A tryptophan near the N terminus of the target, a phospholipase D-like domain-containing protein, marks the site addressed by this three-helix, 92-residue minibinder.

Target sequence: MADWLDDLFDEKQDAPEEQPKKDIKKDPEPENTIKVSHRMGHRNIARKVRSEQSLEAAIDWHFQEGDCFHCFSFGDVDSLTFFKMVLRQQHINYAFISTWCMAGEDVEDLRRWYKRGMIDRVDFFVGEIFRGSYPDVYNVTRKFVDEEKGRFVVFRNHAKVMAIKGARFDCLIESSANVNTNPRSENTVITVDSQLVDEYIKLFAGITPFNQNDYGAEPYMVE

Starting binder sequence: GKDKDSKDGKKKKRRKRMKRIIIRFIDKLEKRIEELEKELKKLKKAKDKDKKKIKNVAGEIRFLEGIAEEFKEELKKGNIEAAYEELKLYAQ

This is the structural model for those sequences.
Amino acid sequence: MADWLDDLFDEKQDAPEEQPKKDIKKDPEPENTIKVSHRMGHRNIARKVRSEQSLEAAIDWHFQEGDCFHCFSFGDVDSLTFFKMVLRQQHINYAFISTWCMAGEDVEDLRRWYKRGMIDRVDFFVGEIFRGSYPDVYNVTRKFVDEEKGRFVVFRNHAKVMAIKGARFDCLIESSANVNTNPRSENTVITVDSQLVDEYIKLFAGITPFNQNDYGAEPYMVE
Amino acid sequence: GKDKDSKDGKKKKRRKRMKRIIIRFIDKLEKRIEELEKELKKLKKAKDKDKKKIKNVAGEIRFLEGIAEEFKEELKKGNIEAAYEELKLYAQ
């Protein structure tokens, strides 16, 4: 926690906050939780995680260059939750999202974060059936890309990768999950490595779609 | 009082405390933004400009402004409990 927030929860004028009654929401039975394994940077962490709050508790917020977090989840964490976790730490200068499919509410979340100034640009790389199978999400994504001056590519794509260049650090998020809600076991790796991120951005910048399904702005060029 | 009144009273006290904490969080965000704006001015006036640090400080300002706007909107909507849970994720 940043030291300028140290006394945020201090309260002298109120009656002491009573803890919630014994209905404390514990999750007594779920054996299905996200597990985090951190390699490189001197720590390996494996934990069971069930929710967004559990994910936040399982991953060390103080990312350092060279860190690598291996997260195994049991259908209780969405792929965009990992992106959101990174967004909570910093302003995102540029990101791309590569996925086979997306949910409309995830595009709307990204748009909301863009409008708040938290993300400057997001590019999208999606699978070839996306336009035909998900026409409403395709149209929403196209409108967002117009608004934020991003790039939208439809091609033979099954790669589930998010690349993030941020104000404090760059990271790559690789997952077995698409950007949607999925009640399945998934593996996600978060790698804090600026060189790796730059190589992925260069790779994806050079992707051209079949039949001119490359929409929007020019490819993002690594500075 | 009556069981209903006692339960409503405790709920109102917790919600009021949550609201005060959210307002205090917004205030701390705005004060931090002011500090960073001063730092940004100094960096932009430096003879040997550190372009990377200038970009990073500007990004931090936009990040904190985005958070402050989010919580101001949630206060306006009356979404106190949800905003408080989200605040805890930022402040951990």

The tryptophan, W4, forms a hydrophobic stretch with L5, L8 and F9 that meets binder helices 1 and 3, while helix 2 extends across a more polar surface around target R88, H91, R116 and R168. All structures and binding changes here are computed, and none is measured experimentally. Each design edits the incumbent, the best binder so far, and is compared with it.

## Design 1

L89Y is predicted to weaken binding. In helix 3, L89 rests against target Q53, E56 and R88. The larger, more rigid tyrosine may fit poorly there, but the variant cannot be placed reliably and the edit is dropped.

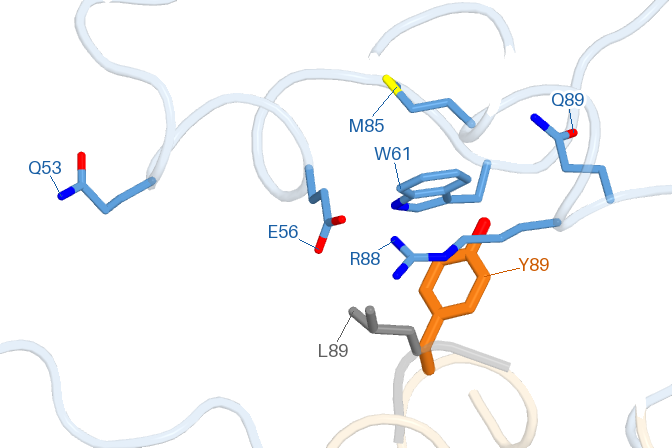
L89Y near target Q53, E56 and R88, with the old side chain in gray, the new one in orange and target residues in blue. Each close-up shows one of several predicted models, with close polar atoms joined by dashes; a bond that most other predictions lack is treated as absent in the text.

## Design 2

With R62K+L89Y+Q92E, computed binding is essentially unchanged. In helix 2, K62 keeps arginine's salt bridge to target D120 but loses its hydrogen bond to H91. Y89 touches target E56 and R88, and terminal E92 gives up glutamine's contacts with E56 and W61. The binder also shifts, bringing its E69 against target R116. Tyrosine can thus be accommodated at 89 in this combination, perhaps through that shift. The incumbent stays.

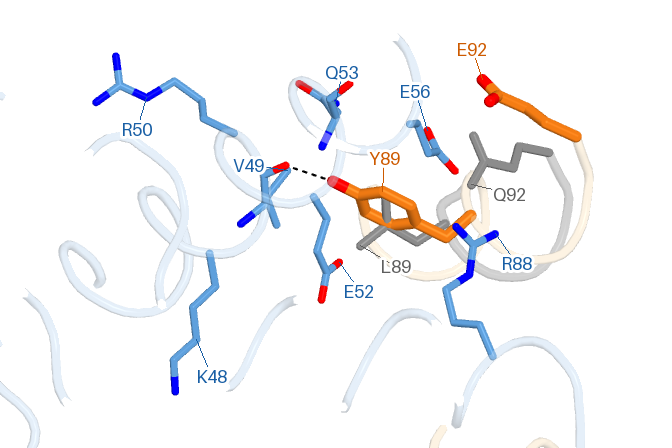
L89Y+Q92E near target Q53, E56 and R88.

## Design 3

The modelled interface deteriorates sharply with R32K+F63I+E73A. In the incumbent, R32 of helix 1 lies against target W4. On helix 2, F63 covers target R88 through H91 and M118, and E73 pairs with R116. Isoleucine offers less surface than the ring and alanine cannot form a salt bridge, but the edits are not separated and the binding mode is uncertain. None is kept.

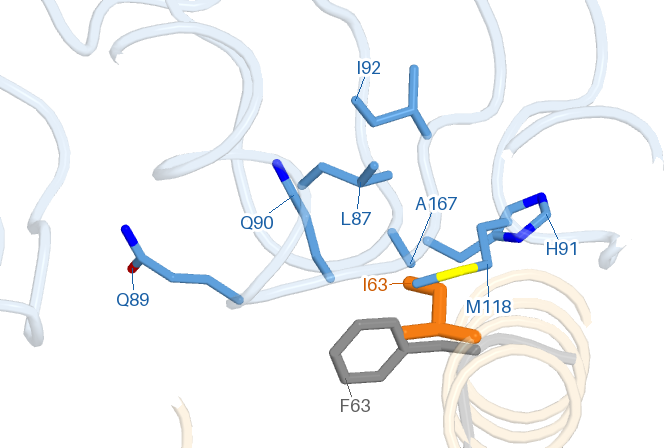
F63I near target Q89, Q90, H91 and M118, with the variant overlaid on the earlier design's pose.

## Design 4

E60Y is expected to reduce affinity and is not retained. The helix 2 glutamate forms a salt bridge with target R168. Tyrosine removes the charge and adds a bulky ring, and without a dependable model of the complex, this design cannot show which matters.

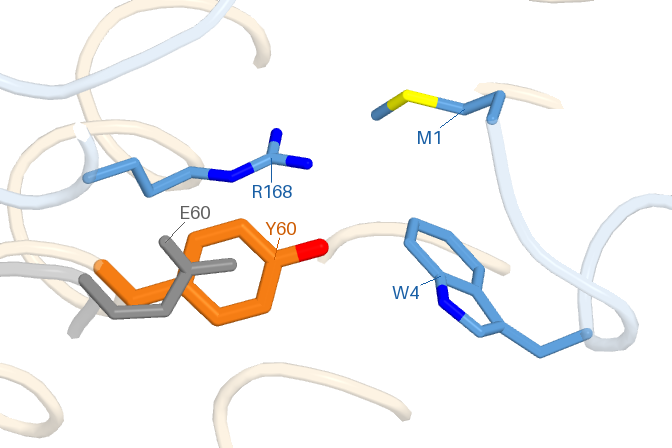
E60Y near target M1, W4 and R168.

## Design 5

Computed binding goes down with F25L, so phenylalanine stays. F25, in helix 1, contacts target L5 and L8. Leucine is also hydrophobic but smaller, which suggests that the ring's size or shape matters here, although the variant's placement is unresolved.

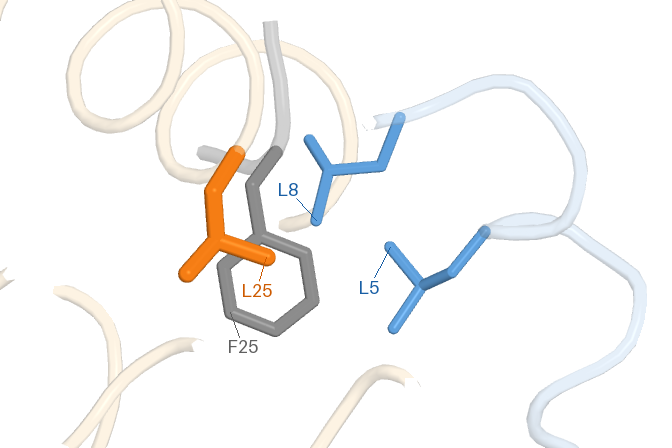
F25L beside target L5 and L8.

## Design 6

E70D makes no appreciable difference to predicted binding. In helix 2, E70 lies along target R116, and the shorter aspartate keeps that contact while adding a salt bridge. The new pairing brings no evident benefit, and the incumbent stands.

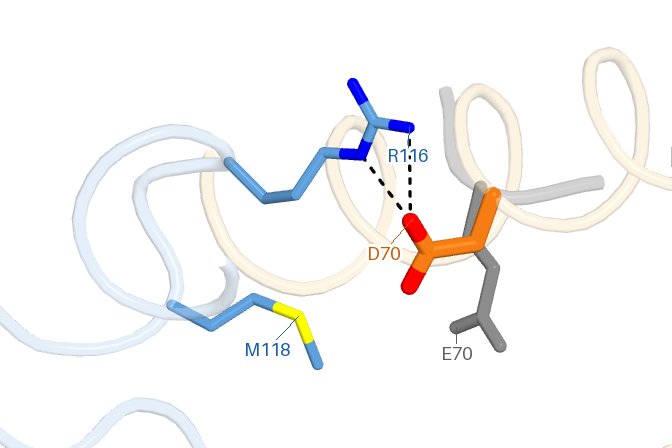
E70D near target R116 and M118.

## Design 7

F25L+K28E+A91M is predicted to destabilize the complex severely. Beside F25 in helix 1, K28 runs along target W4, L5 and L8 and forms a salt bridge with D7. In helix 3, A91 touches target F9. Charge reversal next to D7 and crowding at F9 could each compound the loss seen with F25L alone, but no reliable geometry emerges. All three are discarded.

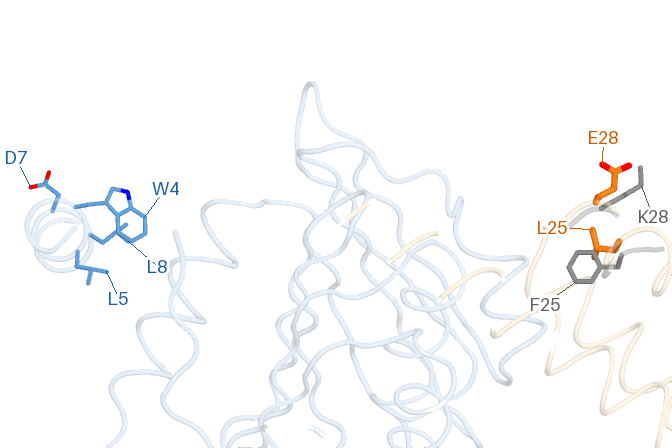
K28E+F25L near target W4, L5, D7 and L8.

## Design 8

For R20K+E60Y+R62Y, computed binding goes down steeply. R20 of helix 1 normally pairs with target D14, while E60 and R62 pair with R168 and D120. The tyrosines remove both helix 2 charges, and E60Y is already unfavorable alone. The binder's position is too uncertain to apportion the loss, and the edits are dropped.

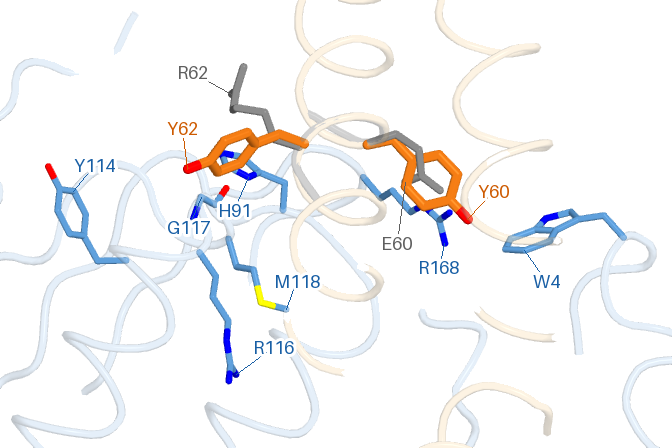
R62Y+E60Y near target H91, M118 and R168, with the variant overlaid on the earlier design's pose.

## Design 9

A large reduction in affinity is expected from R20Y+K55F+E73Q. The edits remove the charges that pair binder R20 with target D14 and binder E73 with R116. They also put a ring where K55 of helix 2 meets target N93. Lost charge pairing is a plausible cause, though the model settles on no clear arrangement. The incumbent is kept.

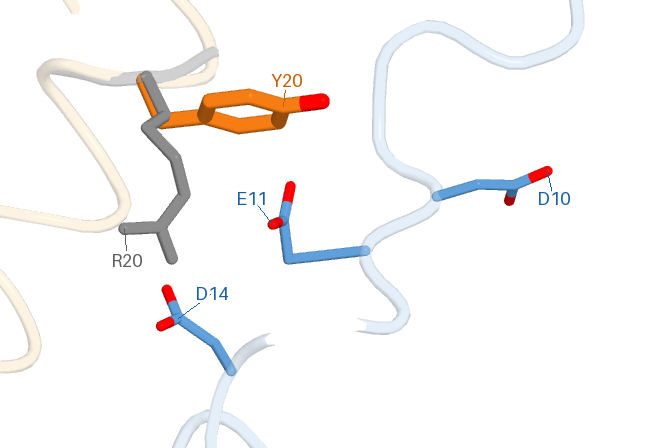
R20Y near target D10, E11 and D14, with the variant overlaid on the earlier design's pose.

## Design 10

R24Y+E70Q+E86Q is predicted to weaken binding greatly and is set aside. R24 of helix 1 donates hydrogen bonds to the backbone of target L8 and D10, a pattern tyrosine is unlikely to reproduce. The glutamines neutralize E70, beside target R116, and E86 of helix 3, which pairs with R88. Any of these may contribute, and the new contacts are undefined.

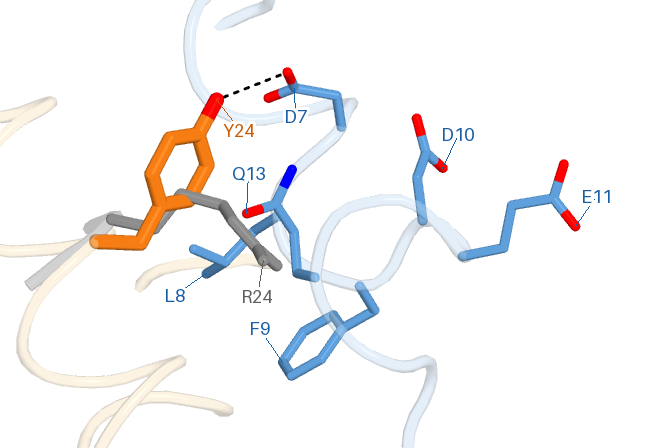
R24Y near target L8, D10 and E11.

## Design 11

With R24F+E85K+Y90V, the modelled interface deteriorates markedly. Phenylalanine has no side-chain donor to replace the hydrogen bonds of R24. In helix 3, E85 hydrogen-bonds to target Q53, and Y90 lies against R88, which valine may not reach. Both designs with a ring at 24 fare badly, but neither isolates it or yields a trustworthy structure. These edits are dropped.

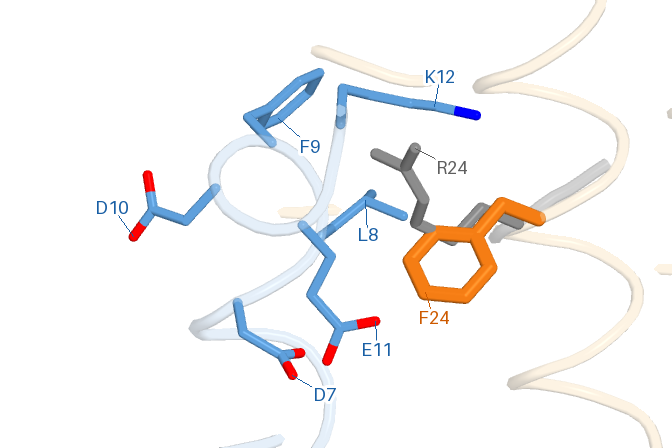
R24F near target L8, F9 and D10.

## Design 12

E60M is predicted to strengthen binding. The salt bridge to target R168 gives way to packing against Q90, A167 and R168 itself. The charge is therefore dispensable, and the result for E60Y more likely reflects shape: flexible methionine can follow a surface that a rigid ring may not. This design becomes the incumbent.

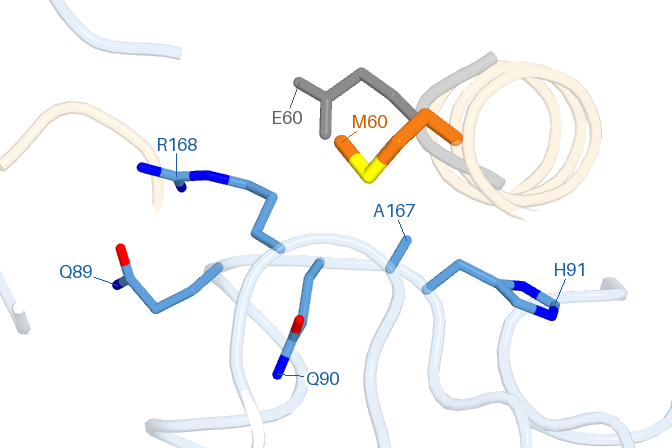
E60M near target Q90, A167 and R168.

## Design 13

Computed binding goes up substantially with K55E+F63W+E85K. W63 keeps phenylalanine's contacts with target R88 through H91 and M118, and adds hydrogen bonding to the backbone of L87 and Q90. E55 loses lysine's contact with target N93 and sits near the like-charged D120, while K85 loses the hydrogen bond to Q53 and finds no lasting partner. Elsewhere, binder R62 gains contact with target G117, and binder R17 loses a salt bridge to E11.

Tryptophan, a broad ring with a hydrogen-bond donor, is the likeliest source of the gain, but no design isolates it. All three edits enter the new incumbent.

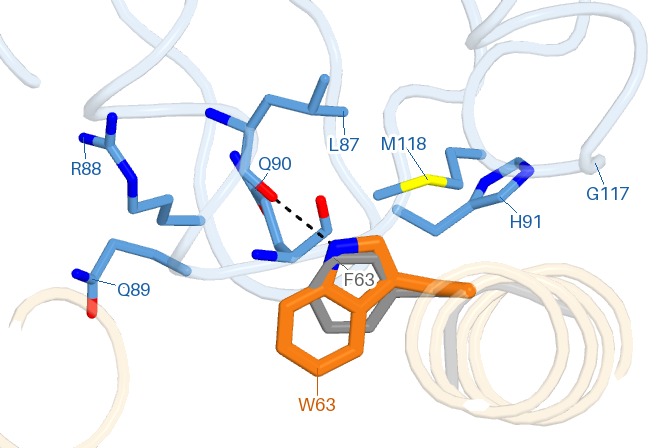
F63W near target L87, R88, Q90, H91 and M118.

## Design 14

E73D leaves expected affinity about where it is. The shorter acid in helix 2 preserves the salt bridge to target R116, suggesting that either length serves. A backbone hydrogen bond also appears between binder Q92 and target M1, without evident benefit. E73 is retained.

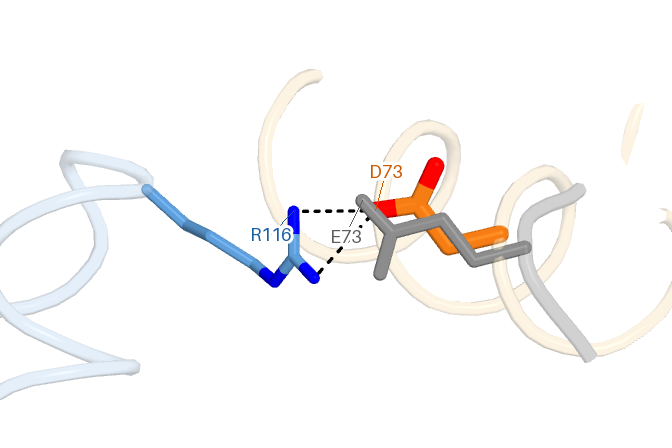
E73D beside target R116.

## Design 15

The modelled interface holds steady with R32K. Lysine lies against target W4 as arginine does, consistent with either long, basic side chain suiting the ring. This points to F63I or E73A as the cause of the loss in design 3, although the background now differs. The incumbent is unchanged.

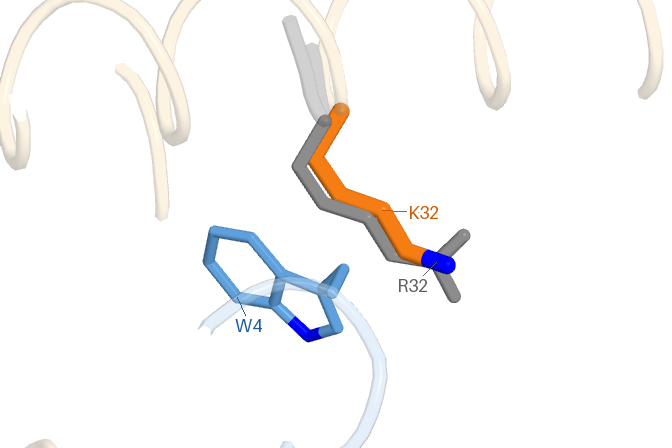
R32K beside target W4.

## The overall best

Design 13 is the best overall, carrying K55E+E60M+F63W+E85K. Its interface is modelled with confidence, and it is predicted to bind much more strongly than the starting binder.

Final binder sequence: GKDKDSKDGKKKKRRKRMKRIIIRFIDKLEKRIEELEKELKKLKKAKDKDKKKIENVAGMIRWLEGIAEEFKEELKKGNIEAAYKELKLYAQ

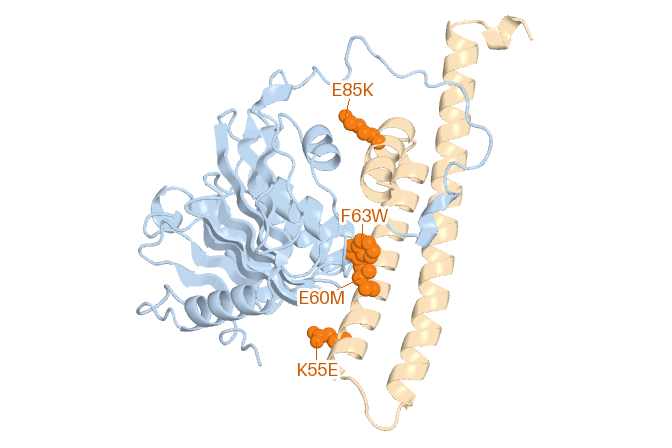
The final complex, with the target in pale blue, the binder in pale orange and side chains that differ from the start as orange spheres.

## What the target wants

The predictions favor hydrophobic coverage of target W4, L5, L8 and F9, supplied by binder I21, F25, L29, L64, Y84, L87 and A91. Position 25 prefers phenylalanine to leucine, and position 32 accepts arginine or lysine. On helix 2, they favor flexible methionine at 60, against target Q90, A167 and R168, and probably tryptophan at 63, where it can both pack and hydrogen-bond to the target backbone.

Around this core, the best model matches charges: binder R24, K28 and R62 face target E11, D7 and D120, while acids at 73 and 86 face R116 and R88. Either acid serves at 70 and 73. The need for these charges is inferred from contacts and combined edits only.

The predictions disfavor F25L, E60Y and L89Y on their own, and give more tentative warnings against rings at 20, 24 or 62, charge reversal at 28 and a smaller side chain at 63. A salt bridge does not guarantee a gain: adding one at 70 leaves computed binding level, whereas trading one for close packing at 60 raises it.